The target is a PAS domain-containing protein from Bradyrhizobium, and the sequence used may be a single domain of it. Its site combines a helical face, the edge of a β-sheet and the neighbouring loops.

Target sequence: MVETPMTAIVRVDRNGAISHWNAAAEQLFGFTSLEAIGSALELIIPPPSHACHRDGFARYVESGISTLPETVVAVGRHKNGQPVRFQISTRAVLDELGAIAGVEGLMRAD

Starting minibinder, 91 residues: MSFLLADPPSAEDAGFPMEIDDEEEGTYRIYIREEEGRYSVFRVPADPDADVEEEPDLSREEAAELIRELRKEGRVYFSFGGLFYLMALLQ

Predicted starting complex, target first:
């Protein structure tokens, strides 16, 4: 029997605010869903990268097209301040007109 | 708009969108400075005595191609804060 860790699921809206945060995301990043939902995604991004993230996210939403590999390894920030290394794939969440309404990340501890 | 090999990138340069961990060449970080549609790409070794390498004054397409080539040099770790910036740049 293979133990299969649950996949962390984090979704943000067009403004970069967290709208979905499952139990695996709580384990991976240390924040509860009550702490995370409604907060900016910067919650799990190291402070020196906040400006880069804000700029990049705005550009991504304007463009609507993803060109990165399906799964990459990324490093974010745990509630305790320590780095968190995880595999991530992202997908755009589209509205009925085909515009980006948000982004969903599927993450697993690396 | 100046590009300087001797000065380390500032914290406000596009973060370090990715870090490359080469078992033989060591760990280094890639930073990107963007000014008025022009890009500089920096390779910053973990060794503080090693030289910072810069490719200055690139177009968006040139910077994107350089980033694609750099991703082939070793095991790549993306700064999560840099991920969307890179997704937008590489389009």

In the starting complex, the binder's fifth strand pairs with the target's backbone at V73 and V75. The binder's second helix lies among hydrophobic target residues, including I44, I45, F57, Y60, L68, F86 and I88. All structures and changes in binding come from a model, with no experiment behind them. Each round mutates the best design so far and is compared with it.

Round 1 introduces E34K, Y39H and F78M, and the variant is predicted to bind much more weakly. Binder position 34 trades a salt bridge with the target's R59 for a positive charge beside it, while H39 loses a marginal contact with that arginine. On the pairing strand, M78 gives up the ring's contacts with the target's V72 and A74 and the backbone hydrogen bond to V73. The poorer strand pairing may contribute, but these effects cannot be separated. The starting design stays.

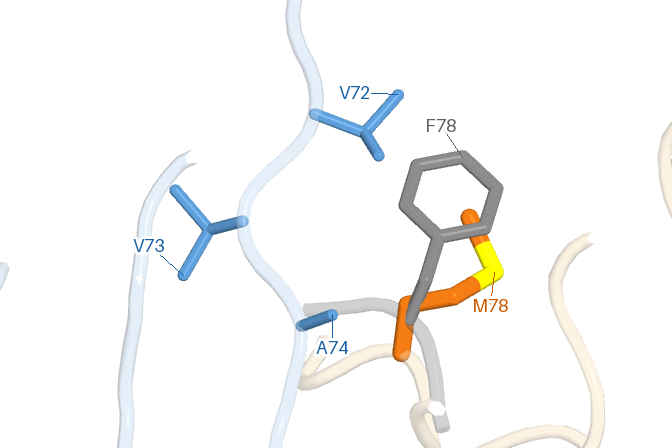
F78M beside target residues V72, V73 and A74, with the old side chain gray, the new one orange and the target's residues blue. Dashes in these pictures mark polar contacts in a single prediction; the text counts only contacts that most of the models share.

Round 2 makes G15S and F78Y, giving a design predicted to bind more tightly. On the binder's first strand, serine rests against the target's C52, which glycine only grazed. Y78 preserves the aromatic contacts with the target's V72 and A74 and the backbone bonds to V73 and V75. The added contact at C52 is a plausible source of the gain, though neither mutation is tested alone. Both are carried forward.

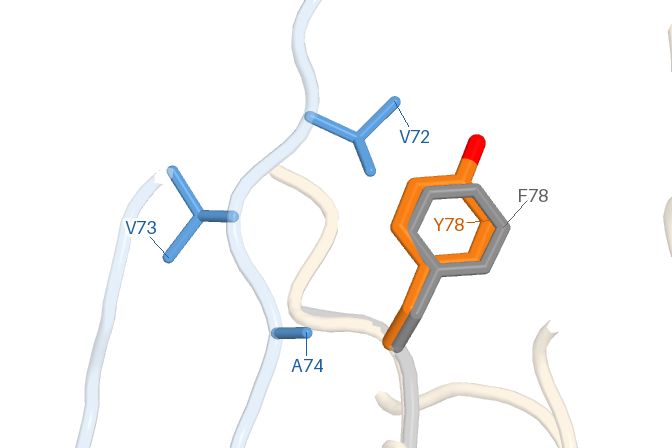
F78Y with target residues V72, V73 and A74.

With M1N, L83I and A88F in round 3, binding is predicted to be weaker. The binder's first residue makes no lasting contact in either form. In its second helix, L83 sits against the target's I88, whereas the β-branched isoleucine only brushes V72, A74 and I88. The binder's F88 meets the target's R59, as alanine did. Looser packing at position 83 could matter in this combination, which is dropped.

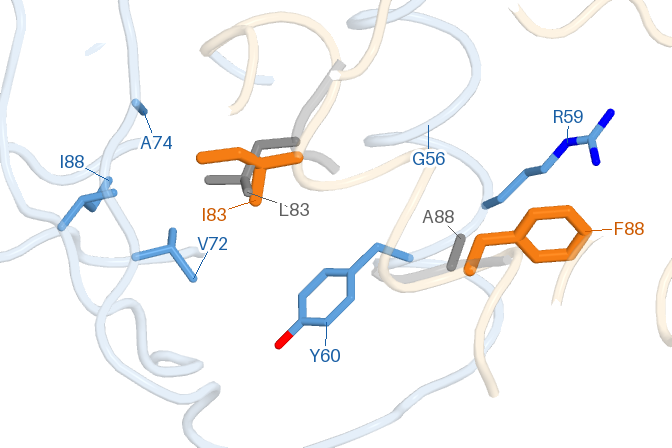
A88F and L83I among target residues G56, R59, Y60, V72, A74 and I88.

Round 4 pairs F80L with A88G, and the result is predicted to bind more weakly. The binder's L80 keeps the target's I44, I45 and F86 and adds G76, but no longer reaches L41, A74, I88 or M107. Glycine at binder position 88 nearly loses touch with the target's R59, and the binder's Y85 leaves the target's G56. Glycine's low helix propensity may add to the cost of these lost contacts. Neither mutation is kept.

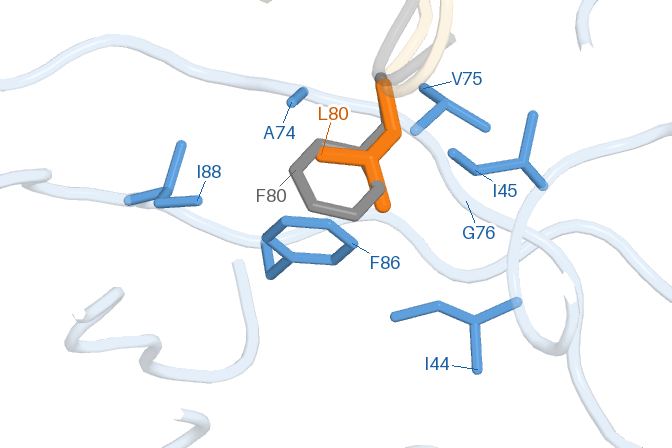
F80L with target residues I44, I45, A74, V75, G76, F86 and I88.

Round 5 combines P17L, F80L and A88F, and tighter binding is predicted. L80 again covers less of the target's hydrophobic pocket than phenylalanine, and F88 retains the contact with the target's R59. L17 itself only skims the target's C52, but the binder's adjacent F16 now lies against the target's P46 and P48 and forms a backbone hydrogen bond with P48. The binder's Y78 loses its contact with the target's A74. Because F80L and A88F each appeared in a weaker variant, one reasonable inference is that removing proline lets the first strand settle against the target. All three mutations are carried forward.

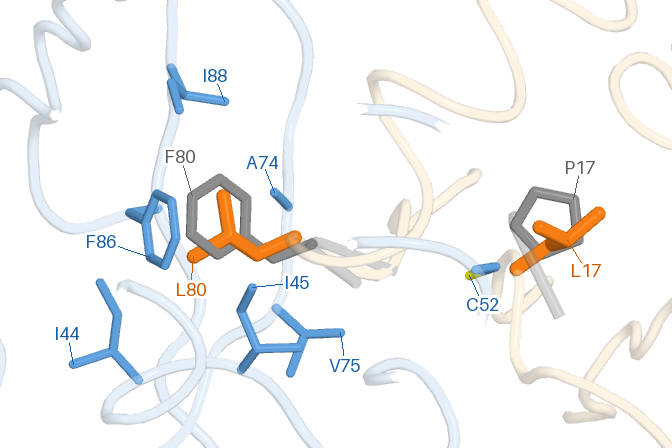
F80L and P17L with target residues I44, I45, C52, A74, V75, F86 and I88.

In round 6, V76A, F84I and F88M leave predicted binding about the same. Binder position 76 remains at the fringe of the target's V73. I84 holds on to the target's G56, F57 and Y60 but loses H53 and V103, while M88 adds the target's Y60 to its R59 contact. A smaller hydrophobic residue at 84 thus seems tolerable, perhaps with compensation from methionine. The round 5 design stays.

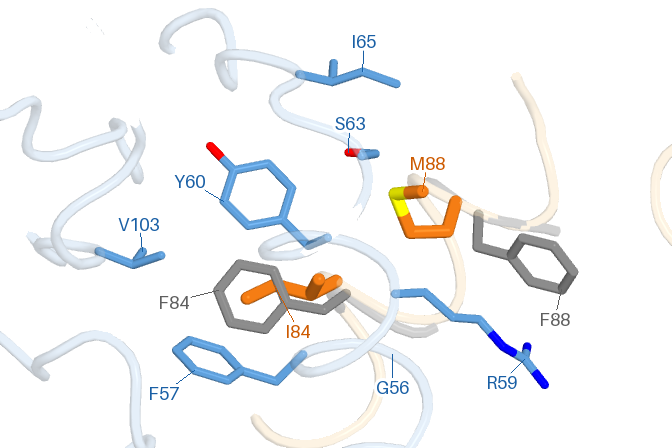
F84I and F88M with target residues G56, F57, R59, Y60, S63, I65 and V103.

Round 7 tests F16L and L83I, with no appreciable change in predicted binding. The binder's L16 loses the target's P46 and V75, yet still touches P48 and keeps the backbone hydrogen bonds with P48 and S49. Those bonds may matter more than the ring. Here I83 matches leucine's contacts with the target's L68 and I88, so isoleucine is not always a poor fit. The mutations are not retained.

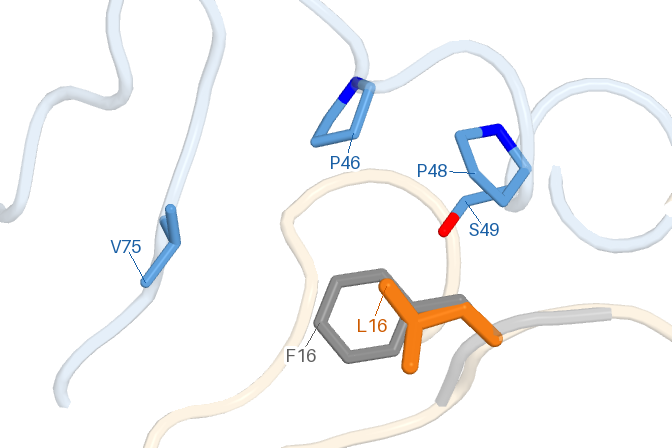
F16L beside target residues P46, P48, S49 and V75.

Round 8 brings F16V and L17Y, and the design is predicted to bind more weakly. The binder's Y17 makes fuller contact with the target's C52, but V16 loses P46, P48, V75 and the backbone hydrogen bonds, leaving only a faint contact with S49. The binder's S79 also loses its hydrogen bond to the target's S49. Either substitution could have displaced the first strand, and the contact at C52 apparently does not make up for that. Both are discarded.

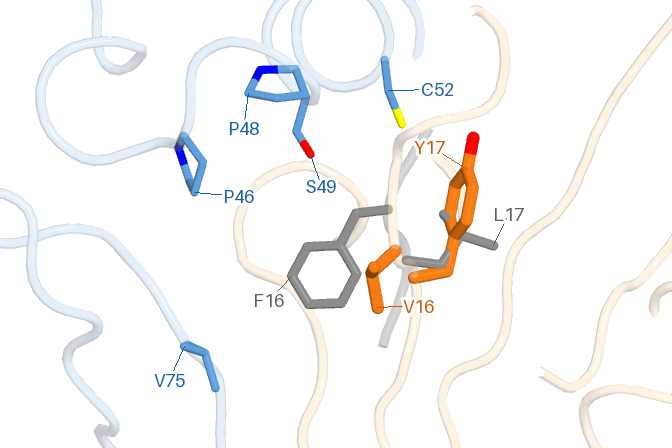
F16V and L17Y with target residues P46, P48, S49, C52 and V75.

Much weaker binding is predicted for L83K and Q91E in round 9. The binder's K83 forms a hydrogen bond with the target's T90 but abandons the hydrophobic contacts with L68 and I88. At the binder's C-terminus, E91 keeps the target's I65 and loses T67, and the binder's L86 also loses its backbone bond to T67. Placing a charge among nonpolar side chains is probably costly, although the glutamate may share responsibility. The pair is set aside.

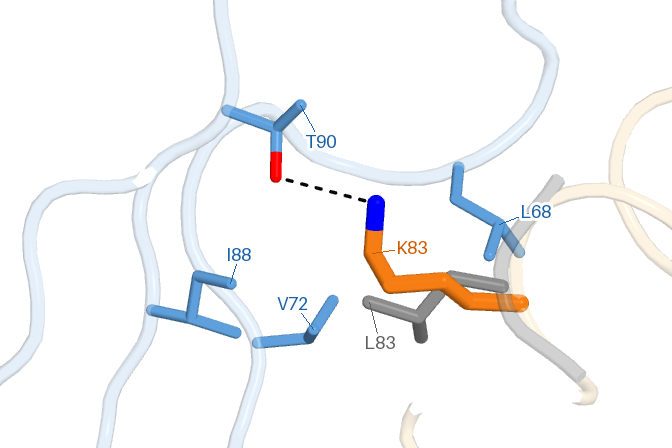
L83K with target residues L68, V72, I88 and T90.

Round 10 makes S15D, E19D and V76A, and predicted binding is essentially unchanged. The binder's D15 stays against the target's C52 and adds a hydrogen bond to its backbone. The shorter D19 loses the salt bridge to the target's R85, and A76 remains peripheral. The binder's R75 also parts from the target's D110. These salt bridges may be worth little, or the new bond may offset them. Nothing is carried forward.

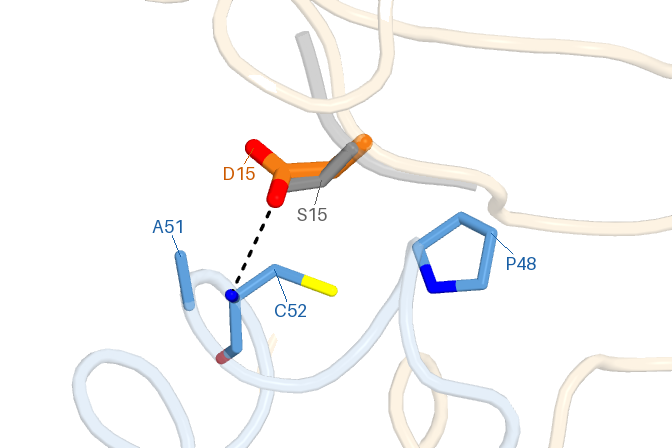
S15D near target residues P48, A51 and C52.

The round 11 variant, with G81D and Q91E, is predicted to bind far more weakly. The binder's G81 makes a backbone hydrogen bond with the target's H53. Aspartate loses it, instead pressing against the target's I45 and P46 and hydrogen bonding to S49. The binder's S15 and F16 lose their hold on the target's C52, P46 and P48, suggesting that the added side chain crowds out the first strand. E91 exchanges the target's T67 for a hydrogen bond to S63, and since it also appeared in round 9, it cannot be ruled out as a cause. Neither mutation is adopted.

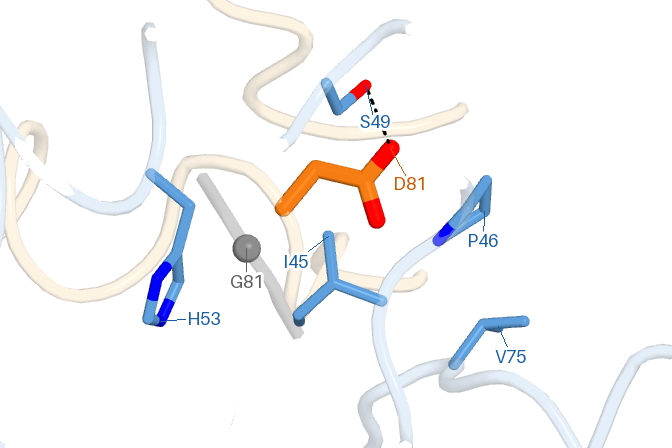
G81D among target residues I45, P46, S49, H53 and V75.

R75V and L80I, in round 12, yield about the same predicted binding. Valine removes the binder's salt bridge with the target's D110, again suggesting that this pair is dispensable. The binder's I80 keeps the target's I45 and F86, replaces I44 with contacts to V75 and I88, and preserves the backbone bond to V75. The pocket appears to accept either aliphatic shape. The best design so far is unchanged.

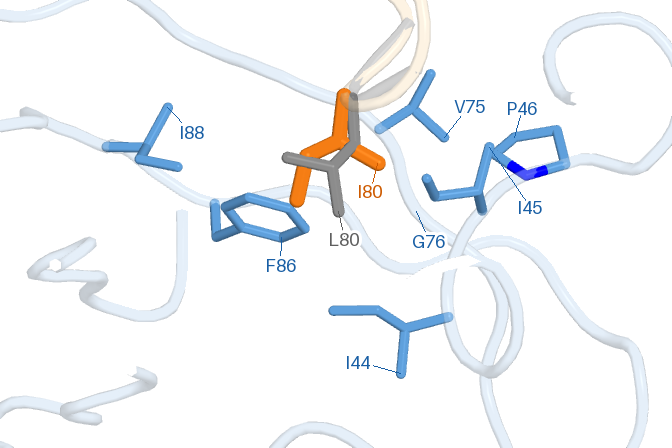
L80I with target residues I44, I45, P46, V75, G76, F86 and I88.

Round 13 applies L83I and F88A, and the variant is predicted to bind about as tightly. The binder's I83 retains the target's L68 but not I88, and alanine still reaches the target's R59. Since L83I was also tolerated in round 7, the large ring at binder position 88 seems to add little. The round 5 design remains in place.

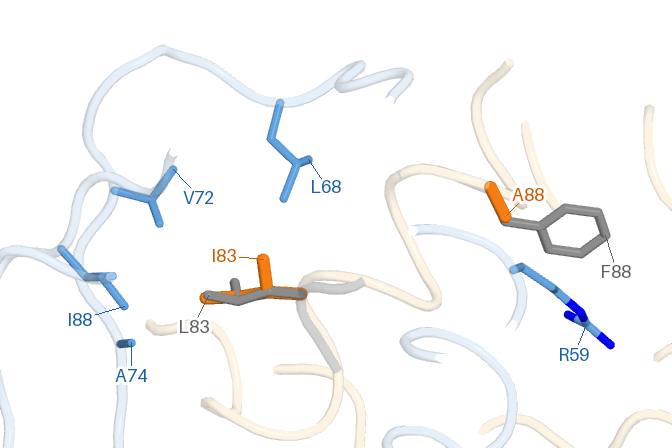
L83I and F88A with target residues R59, L68, V72, A74 and I88.

In round 14, A14S and E34K make no clear difference to predicted binding. Binder position 14 only grazes the target's P48 with either side chain. K34 again replaces the salt bridge to the target's R59 with a nearby like charge, while the binder's Y85 gains contact with the target's D55. This tolerance points toward F78M or Y39H as the larger problem in round 1, although the surrounding design differs. Neither mutation is kept.

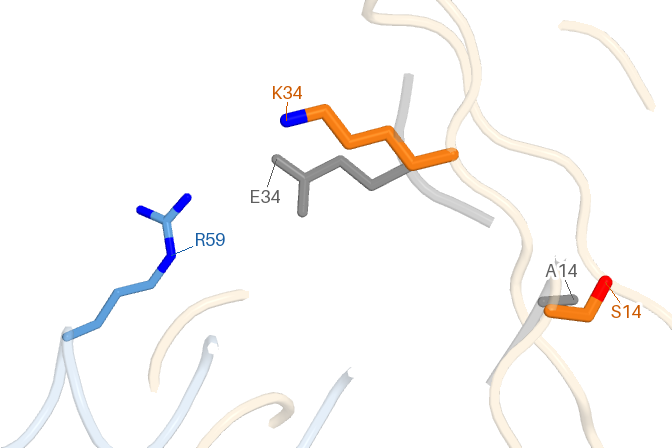
E34K and A14S, shown with target residue R59.

Round 15 introduces Y77F, L90K and Q91L, and the design is expected to bind more weakly. The binder's F77 keeps tyrosine's contacts with the target's V73 and R85. K90 loses light contacts with the target's T67 and L68, and L91 leaves I65 and T67. The binder's L83 and F84 also lose the target's L68 and H53, respectively. Release of the helix end is a plausible explanation, though the missing tyrosine hydroxyl could contribute. The set is dropped.

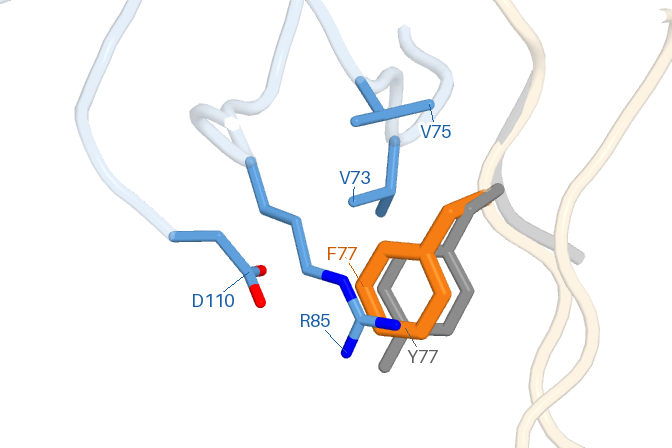
Y77F with target residues V73, V75, R85 and D110.

Predicted binding holds roughly level with E34Q and L80H in round 16. The binder's Q34 gives up the salt bridge to the target's R59 and only brushes D55. H80 reproduces leucine's contacts with the target's I44, I45 and F86, along with the backbone bond to V75. Even a more polar ring therefore seems acceptable in this pocket. The best design so far stands.

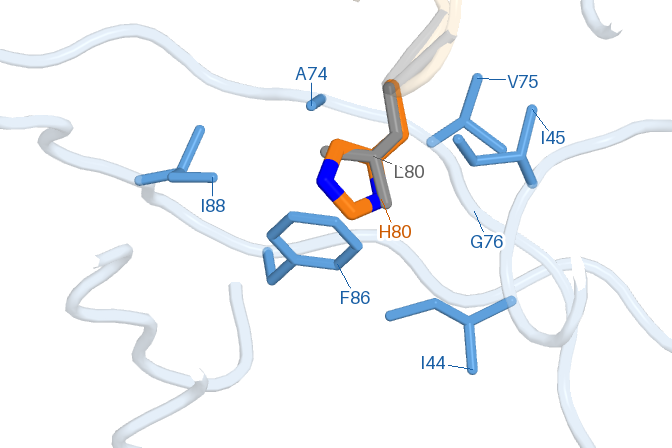
L80H with target residues I44, I45, A74, V75, G76, F86 and I88.

Round 17 combines G81W and M87Y, and the result is predicted to bind much more weakly. The binder's W81 contacts the target's L41, E42, I45 and H53, but the backbone bond to H53 is gone. As with G81D, the binder's F16 comes away from the target's P46 and P48. Y87 keeps the target's Y60 and L68 while losing S66 and the backbone bond to T67. The disruption shared by two very different side chains suggests a lack of room at position 81, although M87Y may also hurt. Both are discarded.

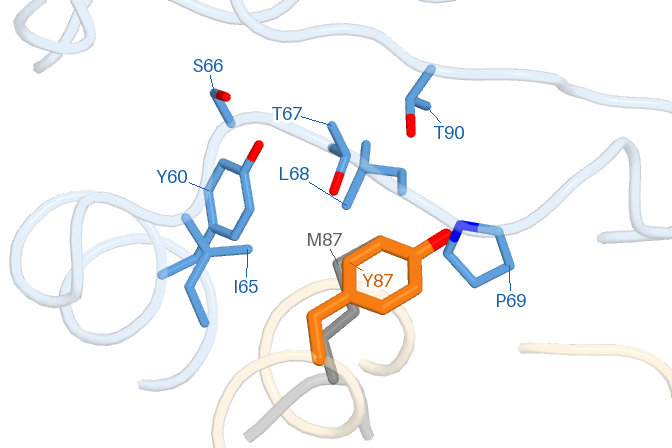
M87Y with target residues Y60, I65, S66, T67, L68, P69 and T90.

The best design overall is that of round 5, carrying G15S, P17L, F78Y, F80L and A88F. It is predicted to bind much more tightly than the starting design, and its interface is modelled with confidence.

Final sequence: MSFLLADPPSAEDASFLMEIDDEEEGTYRIYIREEEGRYSVFRVPADPDADVEEEPDLSREEAAELIRELRKEGRVYYSLGGLFYLMFLLQ

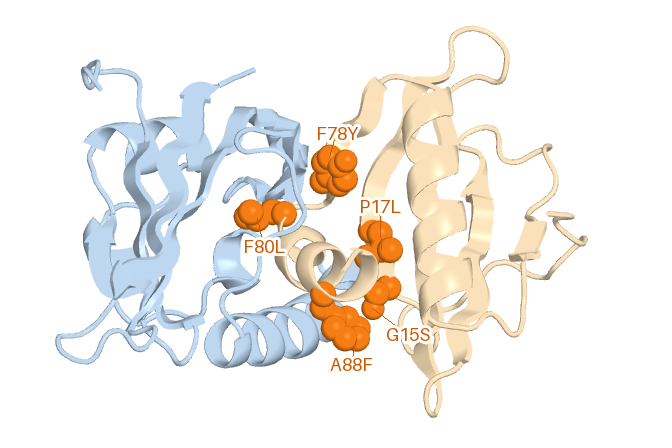
The final complex, with the target pale blue, the binder pale orange and side chains that differ from the start as orange spheres.

Against this target, the predictions favor a binder that combines backbone hydrogen bonds with hydrophobic packing. Binder positions 78 and 80 carry the pairing with the target's V73 and V75, with an aromatic residue preferred at 78. Leucine, isoleucine and histidine all appear to suit position 80. The binder's first strand does best with serine or aspartate at 15 beside the target's C52, phenylalanine or leucine at 16 against P48, and leucine in place of proline at 17.

In the binder's helix, the predictions favor glycine at 81 next to the target's H53, an aliphatic residue at 83 toward L68 and I88, and a hydrophobic one at 84 against F57 and Y60. Binder M87 and Q91 are worth keeping along the target's I65 to L68 loop, while position 88 accepts alanine, methionine or phenylalanine. The salt bridges from binder positions 19, 34 and 75 appear secondary. The changes to avoid, all seen only in combination, are a side chain at 81, a charge at 83, glycine at 88, and substitutions that loosen the paired strand, detach position 16 or free the end of the helix.